# Mutating a minibinder against Hydra acylphosphatase

The target was acylphosphatase from Hydra vulgaris.

Target sequence: MASPGYNVTVFFEVFGKVQNVFFRKYTQKNARILGLTGWVMNTKENTVVGVIQGNEESVNKMKQWLTNEGSPKSKIEKCLFREEIASSFNTFDIRK

Starting binder: MSLAIEGNWVVFRFRTAAGRGYQVNVNKNIIRGLESGIRMTEWFLKNLRLSRRVRRFLRRVIRLLKRLLRELKAQ

A model of the two together, with the target as the first chain:
Amino acid sequence: MASPGYNVTVFFEVFGKVQNVFFRKYTQKNARILGLTGWVMNTKENTVVGVIQGNEESVNKMKQWLTNEGSPKSKIEKCLFREEIASSFNTFDIRK
Amino acid sequence: MSLAIEGNWVVFRFRTAAGRGYQVNVNKNIIRGLESGIRMTEWFLKNLRLSRRVRRFLRRVIRLLKRLLRELKAQ
């Protein structure tokens, strides 16, 4: 669990070959390993979006994974990250 | 707005007027599209009536993209 008062919340959107490649499942797995909460889902625009919340170090590691690795069969072309102010999440869920 | 090359990625970092921070990572292989995008934006600046604020912003974007293009071609 991250230290109180230092949670960072980041919205992300990942572009490329990122749907139908287990991207959401790997995102959930890696987020949970890093102690992050939030959610992830597919969009109608063939991207993957979500929110990651936790300490700054873990959020930065997750941003690196989303940028440089992704799921084994994914091909990541572009990532957008946006700072958010949001309610706390208790879990990391795949939505829809 | 800052622009850096990090590994295989061009990384843009900026904040909106509301203070919300963004980071956009784009694959370095975008070089084929940069010249076309710059030329199109220059066409807009020359041929459309844009506000002074929008024109100033777009000129700054063009300067950054031209610098990026030079750095990528020098590799």

All structures and binding changes here were computed, and none was confirmed by experiment.

## 1. Arg15 to Phe, Val24 to Pro

In the starting binder, our first template, Arg15 on strand 2 formed a salt bridge with the target's Glu83. Val24 on strand 3 lay against the target's Lys78 and Leu80.

This pair of mutations was a predicted impairment. The mutant had no reliable placement on the target. Phenylalanine cannot form a salt bridge, and proline tends to disrupt strands, so either could have been responsible.

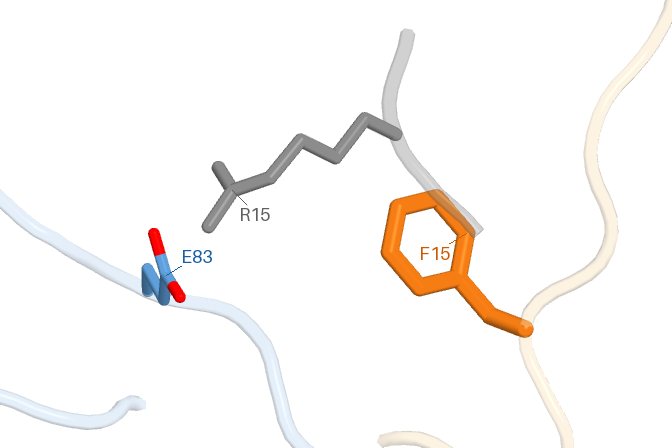
Arg15 to Phe overlaid on the template's pose near target Glu83, with the old side chain gray, the new one orange and the target's residues blue. Dashes in these pictures mark polar contacts in a single prediction; the text goes by what most predictions agree on, which may be fewer bonds.

## 2. Arg20 to Trp, Gly21 to Ala, Tyr22 to Glu

On binder strand 3, Arg20 and Tyr22 both touched the target's Arg82, the former despite their like charges. Gly21 was hydrogen bonded, backbone to backbone, with target Glu83.

Predicted affinity decreased relative to the template, and the binding mode became uncertain. Glutamate might seem a natural partner for Arg82, but losing the tyrosine ring may have cost more than the charge offered.

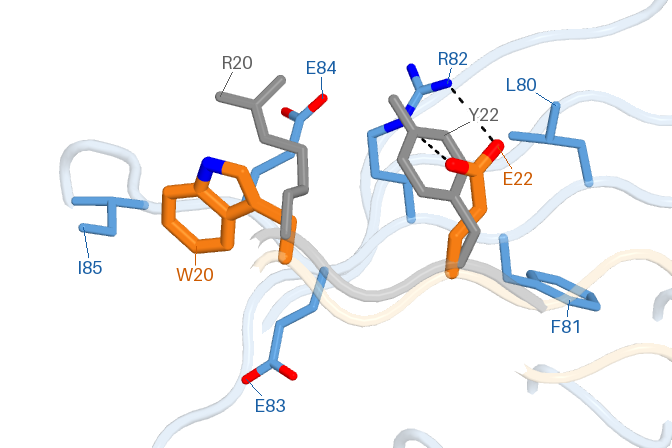
Arg20 to Trp and Tyr22 to Glu beside target residues Leu80 to Ile85.

## 3. Asn25 to Met, Val26 to Asn

Further along strand 3, Asn25 hydrogen bonded to the target's Thr67 and paired its backbone with Cys79. Val26 rested against target Lys78.

My read of the prediction was a loss in affinity. No convincing complex emerged. Methionine may have been too long, and asparagine favors strands less than valine does.

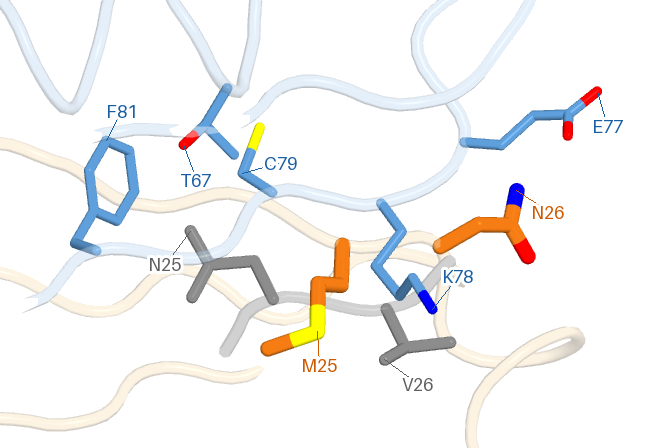
Asn25 to Met and Val26 to Asn overlaid on the template's pose near target Thr67, Lys78 and Cys79.

## 4. Val24 to Trp

This mutation enlarged the binder side chain lying over the target's Lys78 and Leu80.

Modelled on the target, it was a large improvement, and the mutant became the template. Trp24 kept both partners and also reached target Phe15 and Cys79, probably burying more nonpolar surface. Elsewhere, binder Ile30 met target Glu77 and binder Ser36 hydrogen bonded to Lys78, while Val26 lost its packing there.

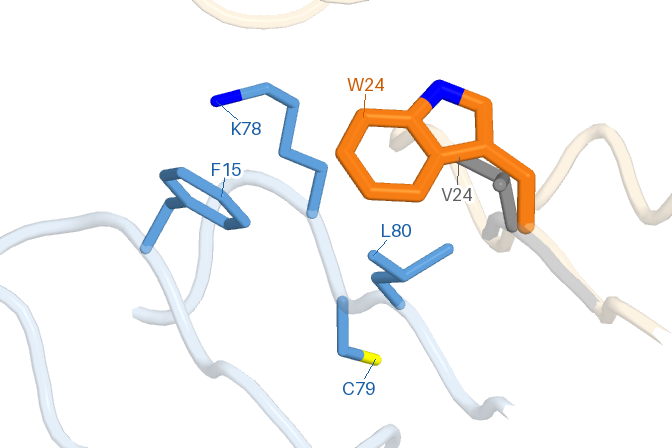
Val24 to Trp with target Phe15, Lys78, Cys79 and Leu80.

## 5. Asn27 to Asp

Binder Asn27, on strand 3, touched the target's Glu77 and paired with its backbone.

Computed affinity fell sharply against the template, with no dependable pose. Aspartate is nearly the same shape as asparagine, so the likely cause was its negative charge beside the glutamate.

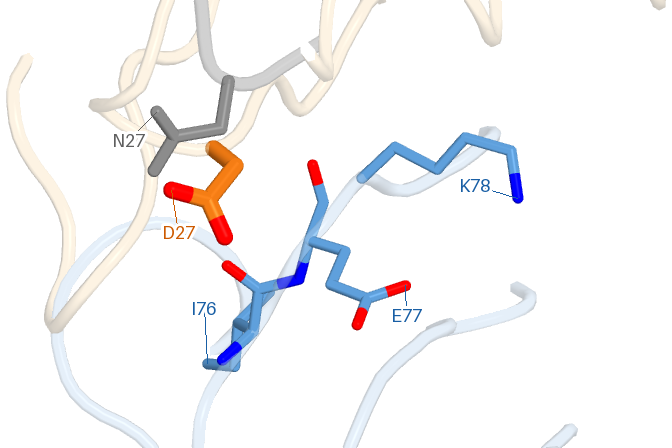
Asn27 to Asp overlaid on the template's pose near target Ile76, Glu77 and Lys78.

## 6. Trp9 to Phe, Asn25 to Ala

Trp9, on binder strand 2, covered the target's Thr67, Ile76, Glu77 and Lys78 and hydrogen bonded to Asn68. Asn25 still contacted target Thr67 and Cys79.

The prediction here was a big gain in affinity, and both mutations entered the template. Phe9 touched only Thr67 and Ile76, and Ala25 kept just the backbone bond to Cys79. Binder Asn27 gained a hydrogen bond to the backbone of target Ile76. Smaller side chains may have let the strands settle together, though neither mutation could be credited alone.

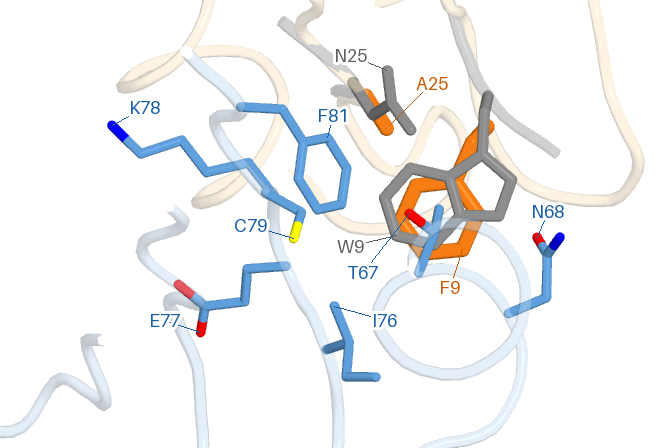
Trp9 to Phe and Asn25 to Ala near target Thr67, Asn68, Ile76 and Cys79.

## 7. Gly21 to Ala, Val26 to Ile, Gly33 to Ala

Binder Gly21 offered only its backbone to the target's Glu83. Val26 grazed target Glu77 and Lys78, and Gly33, on helix 1, just brushed Glu77.

Together these made a predicted improvement, and all were carried forward. Ala21 kept the backbone bond and added contact with Glu83, Ile26 settled against Lys78, and Ala33 against Glu77. Each added a single carbon, plausibly filling small gaps, and alanine also suits a helix better than glycine.

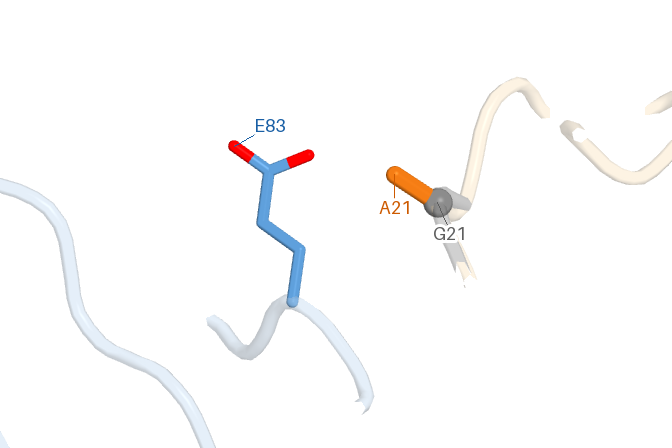
Gly21 to Ala beside target Glu83.

## 8. Glu6 to Gln, Trp24 to Val

Glu6, on binder strand 1, only skimmed the target's Gln64 and Asn68. Trp24 spanned target Phe15, Lys78, Cys79 and Leu80.

Expected affinity dropped far below the template's, and the mutant could not be placed with confidence. Removing the large ring was a plausible cause, but the lost charge at position 6 could also have mattered.

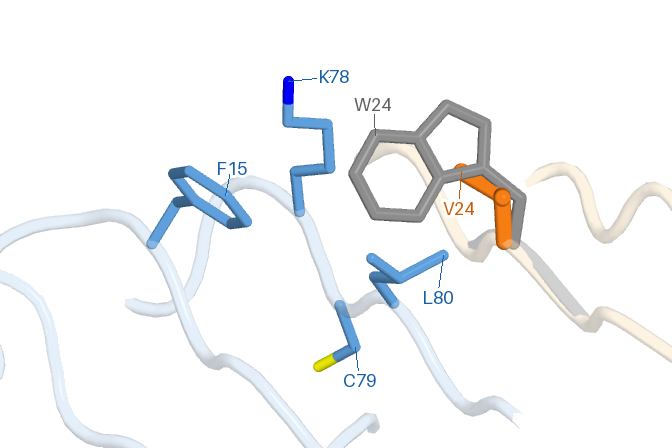
Trp24 to Val with target Phe15, Lys78, Cys79 and Leu80.

## 9. Phe9 to His, Arg20 to Lys

Binder Phe9 sat against the target's Thr67 and Ile76, and Arg20 lay along target Arg82.

I read this prediction as a heavy loss in affinity. The pose was unresolved. Histidine is more polar than phenylalanine, which may have suited Ile76 poorly. Lysine kept the like charge but lacked the flat guanidinium group that lets arginines stack.

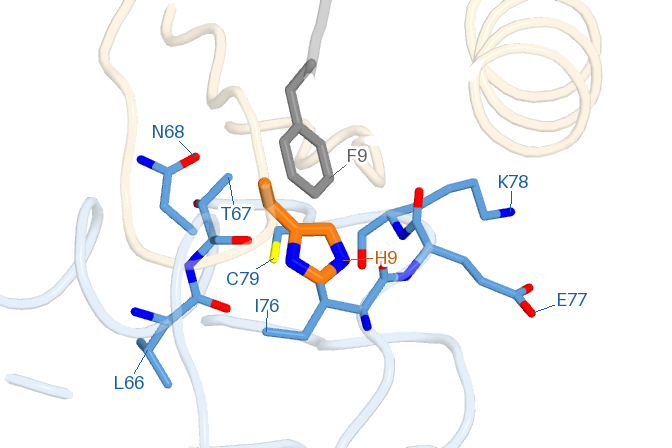
Phe9 to His overlaid on the template's pose near target Thr67, Asn68 and Ile76.

## 10. Phe9 to Leu, Tyr22 to Leu

These mutations replaced two binder rings: Phe9, over the target's Thr67 and Ile76, and Tyr22, over its Leu80 and Arg82.

The result was a severe predicted impairment, without a trustworthy pose. Leucine is hydrophobic, so flat shape or reach probably mattered at one or both sites.

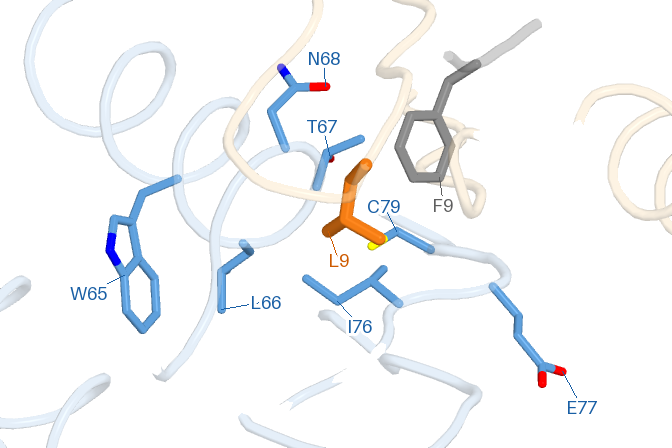
Phe9 to Leu overlaid on the template's pose near target Thr67, Asn68 and Ile76.

## 11. Ala21 to Tyr, Ser36 to Asp

Binder Ala21 was tucked against the target's Glu83, and Ser36, on helix 1, hydrogen bonded to target Lys78.

Modelled affinity decreased steeply from the template. No clear binding mode remained, although aspartate could in principle have paired with the lysine. Tyrosine may have been too bulky for a site that had held glycine and alanine.

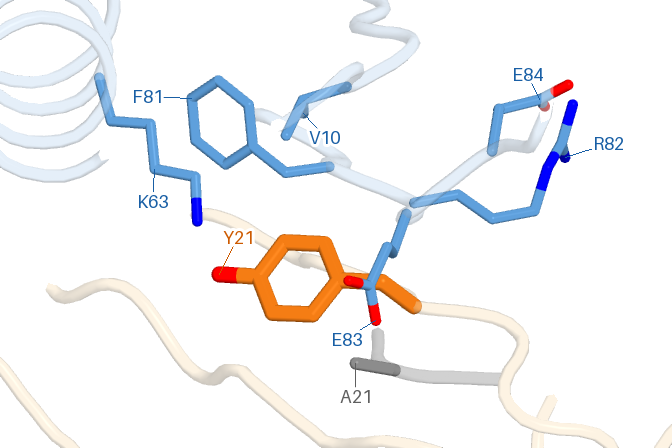
Ala21 to Tyr overlaid on the template's pose near target Lys63, Phe81 and Glu83.

## 12. Tyr22 to Trp

Binder Tyr22 lay across the target's Leu80 and Arg82.

This looked like a major loss in predicted affinity, and the complex was poorly defined. As the only mutation, it showed that an aromatic ring was not sufficient here. Tryptophan's wider shape, or the missing hydroxyl, may explain why.

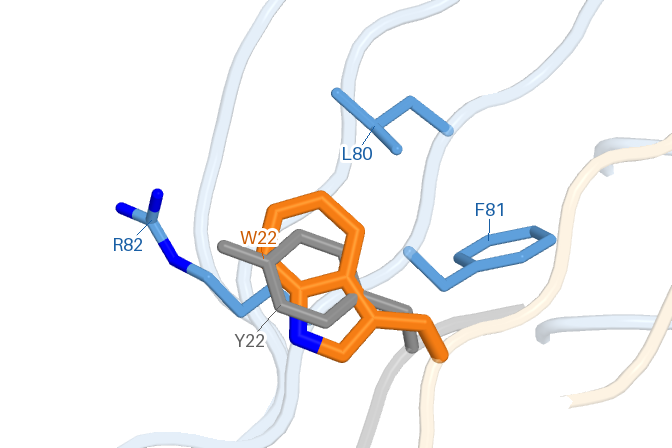
Tyr22 to Trp with target Leu80, Phe81 and Arg82.

## 13. Arg15 to Val, Ala21 to Ser

Both binder residues engaged the target's Glu83, Arg15 by a salt bridge and Ala21 by backbone bonding and packing.

The pair was a large computed impairment that left the pose in doubt. As in mutant 1, the salt bridge was a likely casualty, though serine may have contributed.

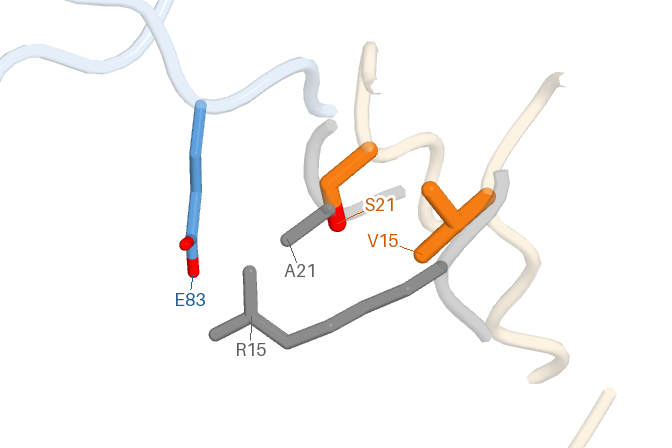
Arg15 to Val and Ala21 to Ser beside target Glu83.

## 14. Glu6 to Lys, Ser36 to Ala

Binder Glu6 lay at the fringe, near the target's Gln64 and Asn68, while Ser36 hydrogen bonded to target Lys78.

Predicted affinity ended up much lower than the template's. Lys6 made no lasting contact, and Ala36 touched Lys78 without the hydrogen bond. That lost bond was one candidate cause. The other was Glu6, whose removal also featured in mutant 8.

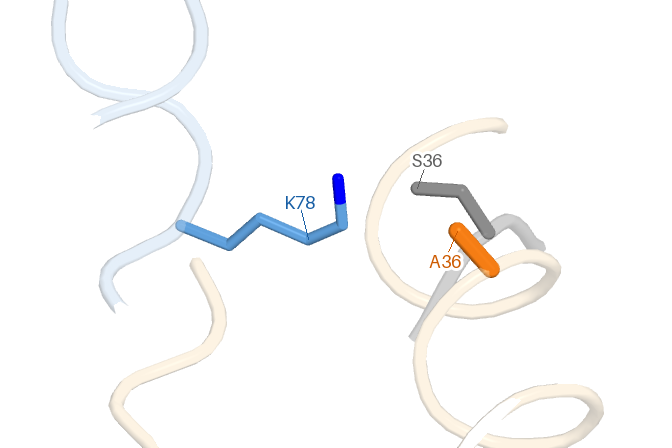
Ser36 to Ala beside target Lys78.

## 15. Trp24 to Val, Met40 to Gln

Binder Trp24 covered the target's Phe15, Lys78, Cys79 and Leu80. Met40, on helix 1, had no consistent contact with the target.

My read of the model was a gain in affinity, and this mutant became the template. Val24 and Gln40 only brushed the region around Lys78 and Leu80, but binder Phe44 now rested on Leu80. Binder Asn27 lost its bond to target Ile76.

Removing tryptophan may have made room for the helix to cover Leu80. Mutant 8 had the same reversion and fared badly, so the value of position 24 apparently depended on the accompanying changes.

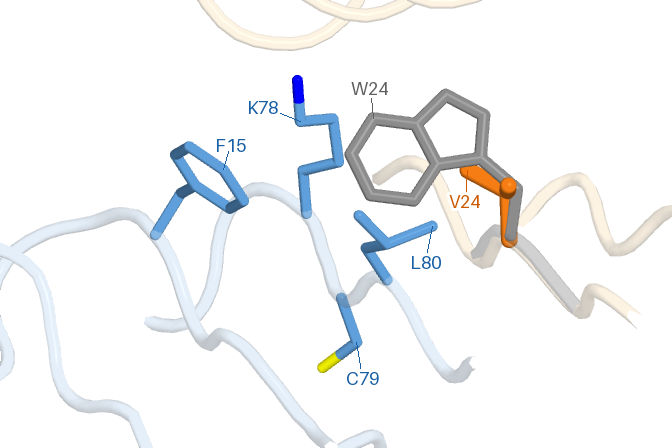
Trp24 to Val with target Phe15, Lys78, Cys79 and Leu80.

## 16. Arg20 to His, Arg32 to Met

Binder Arg20 lay against the target's Arg82, and Arg32, on helix 1, formed a salt bridge with target Glu77.

These mutations were a strong predicted impairment, with no credible pose. Any relief of repulsion near Arg82 was perhaps outweighed by losing the salt bridge or Arg20's packing.

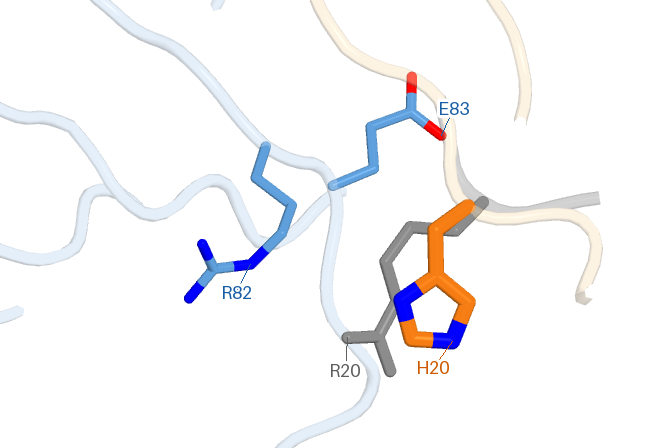
Arg20 to His near target Arg82 and Glu83.

## 17. Phe44 to Ile

Phe44, on binder helix 1, rested on the target's Leu80.

Computed affinity decreased greatly relative to the template, and the placement became unreliable. Isoleucine is shorter and branches near the backbone, so it probably could not cover Leu80 as the ring had.

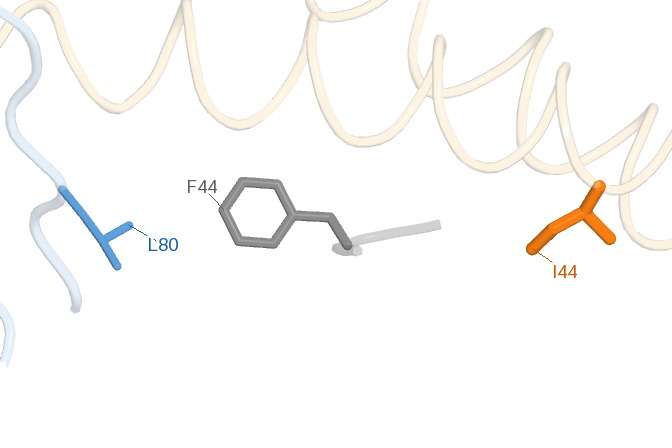
Phe44 to Ile overlaid on the template's pose near target Leu80.

## 18. Ala33 to Arg, Phe44 to Trp

On the binder's helix, Ala33 touched the target's Glu77 and Phe44 touched its Leu80.

The prediction pointed to a big loss in affinity. Arg33 formed a salt bridge with Glu77, but binder Arg32 lost its own, Ser36 let go of target Lys78, and Trp44 found no steady partner. The larger side chains may have displaced the helix.

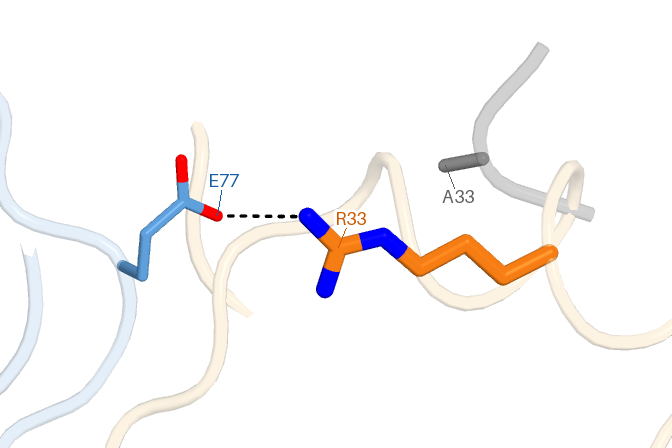
Ala33 to Arg near target Glu77, with the template overlaid on the mutant's pose.

## 19. Phe9 to Ala, Ala33 to Tyr, Ser36 to Ala

Binder Phe9 contacted the target's Thr67 and Ile76, Ala33 its Glu77, and Ser36 its Lys78.

This trio was a large modelled impairment. Ala9 scarcely reached Thr67 and Asn68, and neither Tyr33 nor Ala36 held a contact. Binder Ile30, Arg32 and Phe44 also disengaged. New contacts from binder Asn8, Val24 and Ala25 did not compensate, probably because the helix had lost its grip.

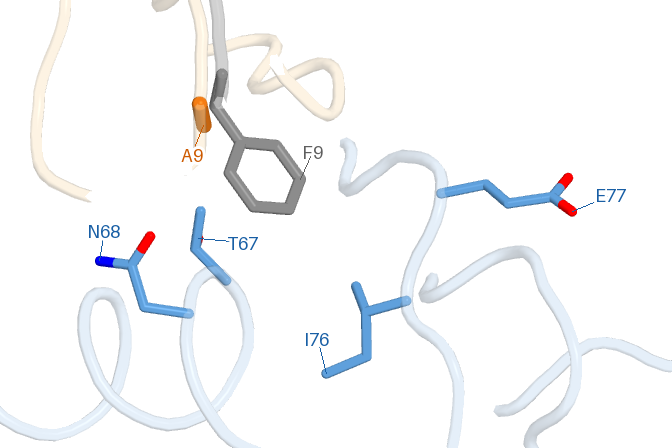
Phe9 to Ala with target Thr67, Asn68, Ile76 and Glu77.

## What the predictions favor

Mutant 15 was the best design, with a confidently modelled interface and far better predicted binding than the start. It carried Phe9, Ala21, Ala25, Ile26, Ala33 and Gln40.

Final binder: MSLAIEGNFVVFRFRTAAGRAYQVAINKNIIRALESGIRQTEWFLKNLRLSRRVRRFLRRVIRLLKRLLRELKAQ

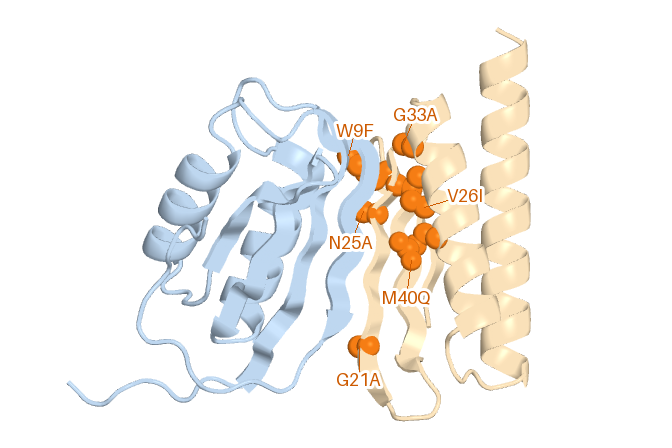
The final complex, with the target pale blue, the binder pale orange and side chains that differ from the start as orange spheres.

The predictions favor a binder strand whose positions 21, 23, 25 and 27 pair with the backbone of the target's Glu83, Phe81, Cys79 and Glu77. Small side chains suit binder positions 21, 25 and 33, and isoleucine fits at 26. Position 24 can take valine or tryptophan, depending on context.

Around that strand, the models prefer medium-sized rings: binder Phe9 over target Thr67 and Ile76, Tyr22 over Leu80 and Arg82, and Phe44 over Leu80. They retain binder Arg15 and Arg32 opposite target Glu83 and Glu77, Ser36 bonded to Lys78, and Gln23 bonded to Lys63. Every mutant that replaced binder Glu6 or Arg20 fared worse, though always alongside other changes.

The clearest things to avoid, each tested alone, are aspartate at binder position 27, tryptophan at 22 and isoleucine at 44. Evidence from combined mutations also argues against proline in the pairing strand and bulky side chains at 21 or 33.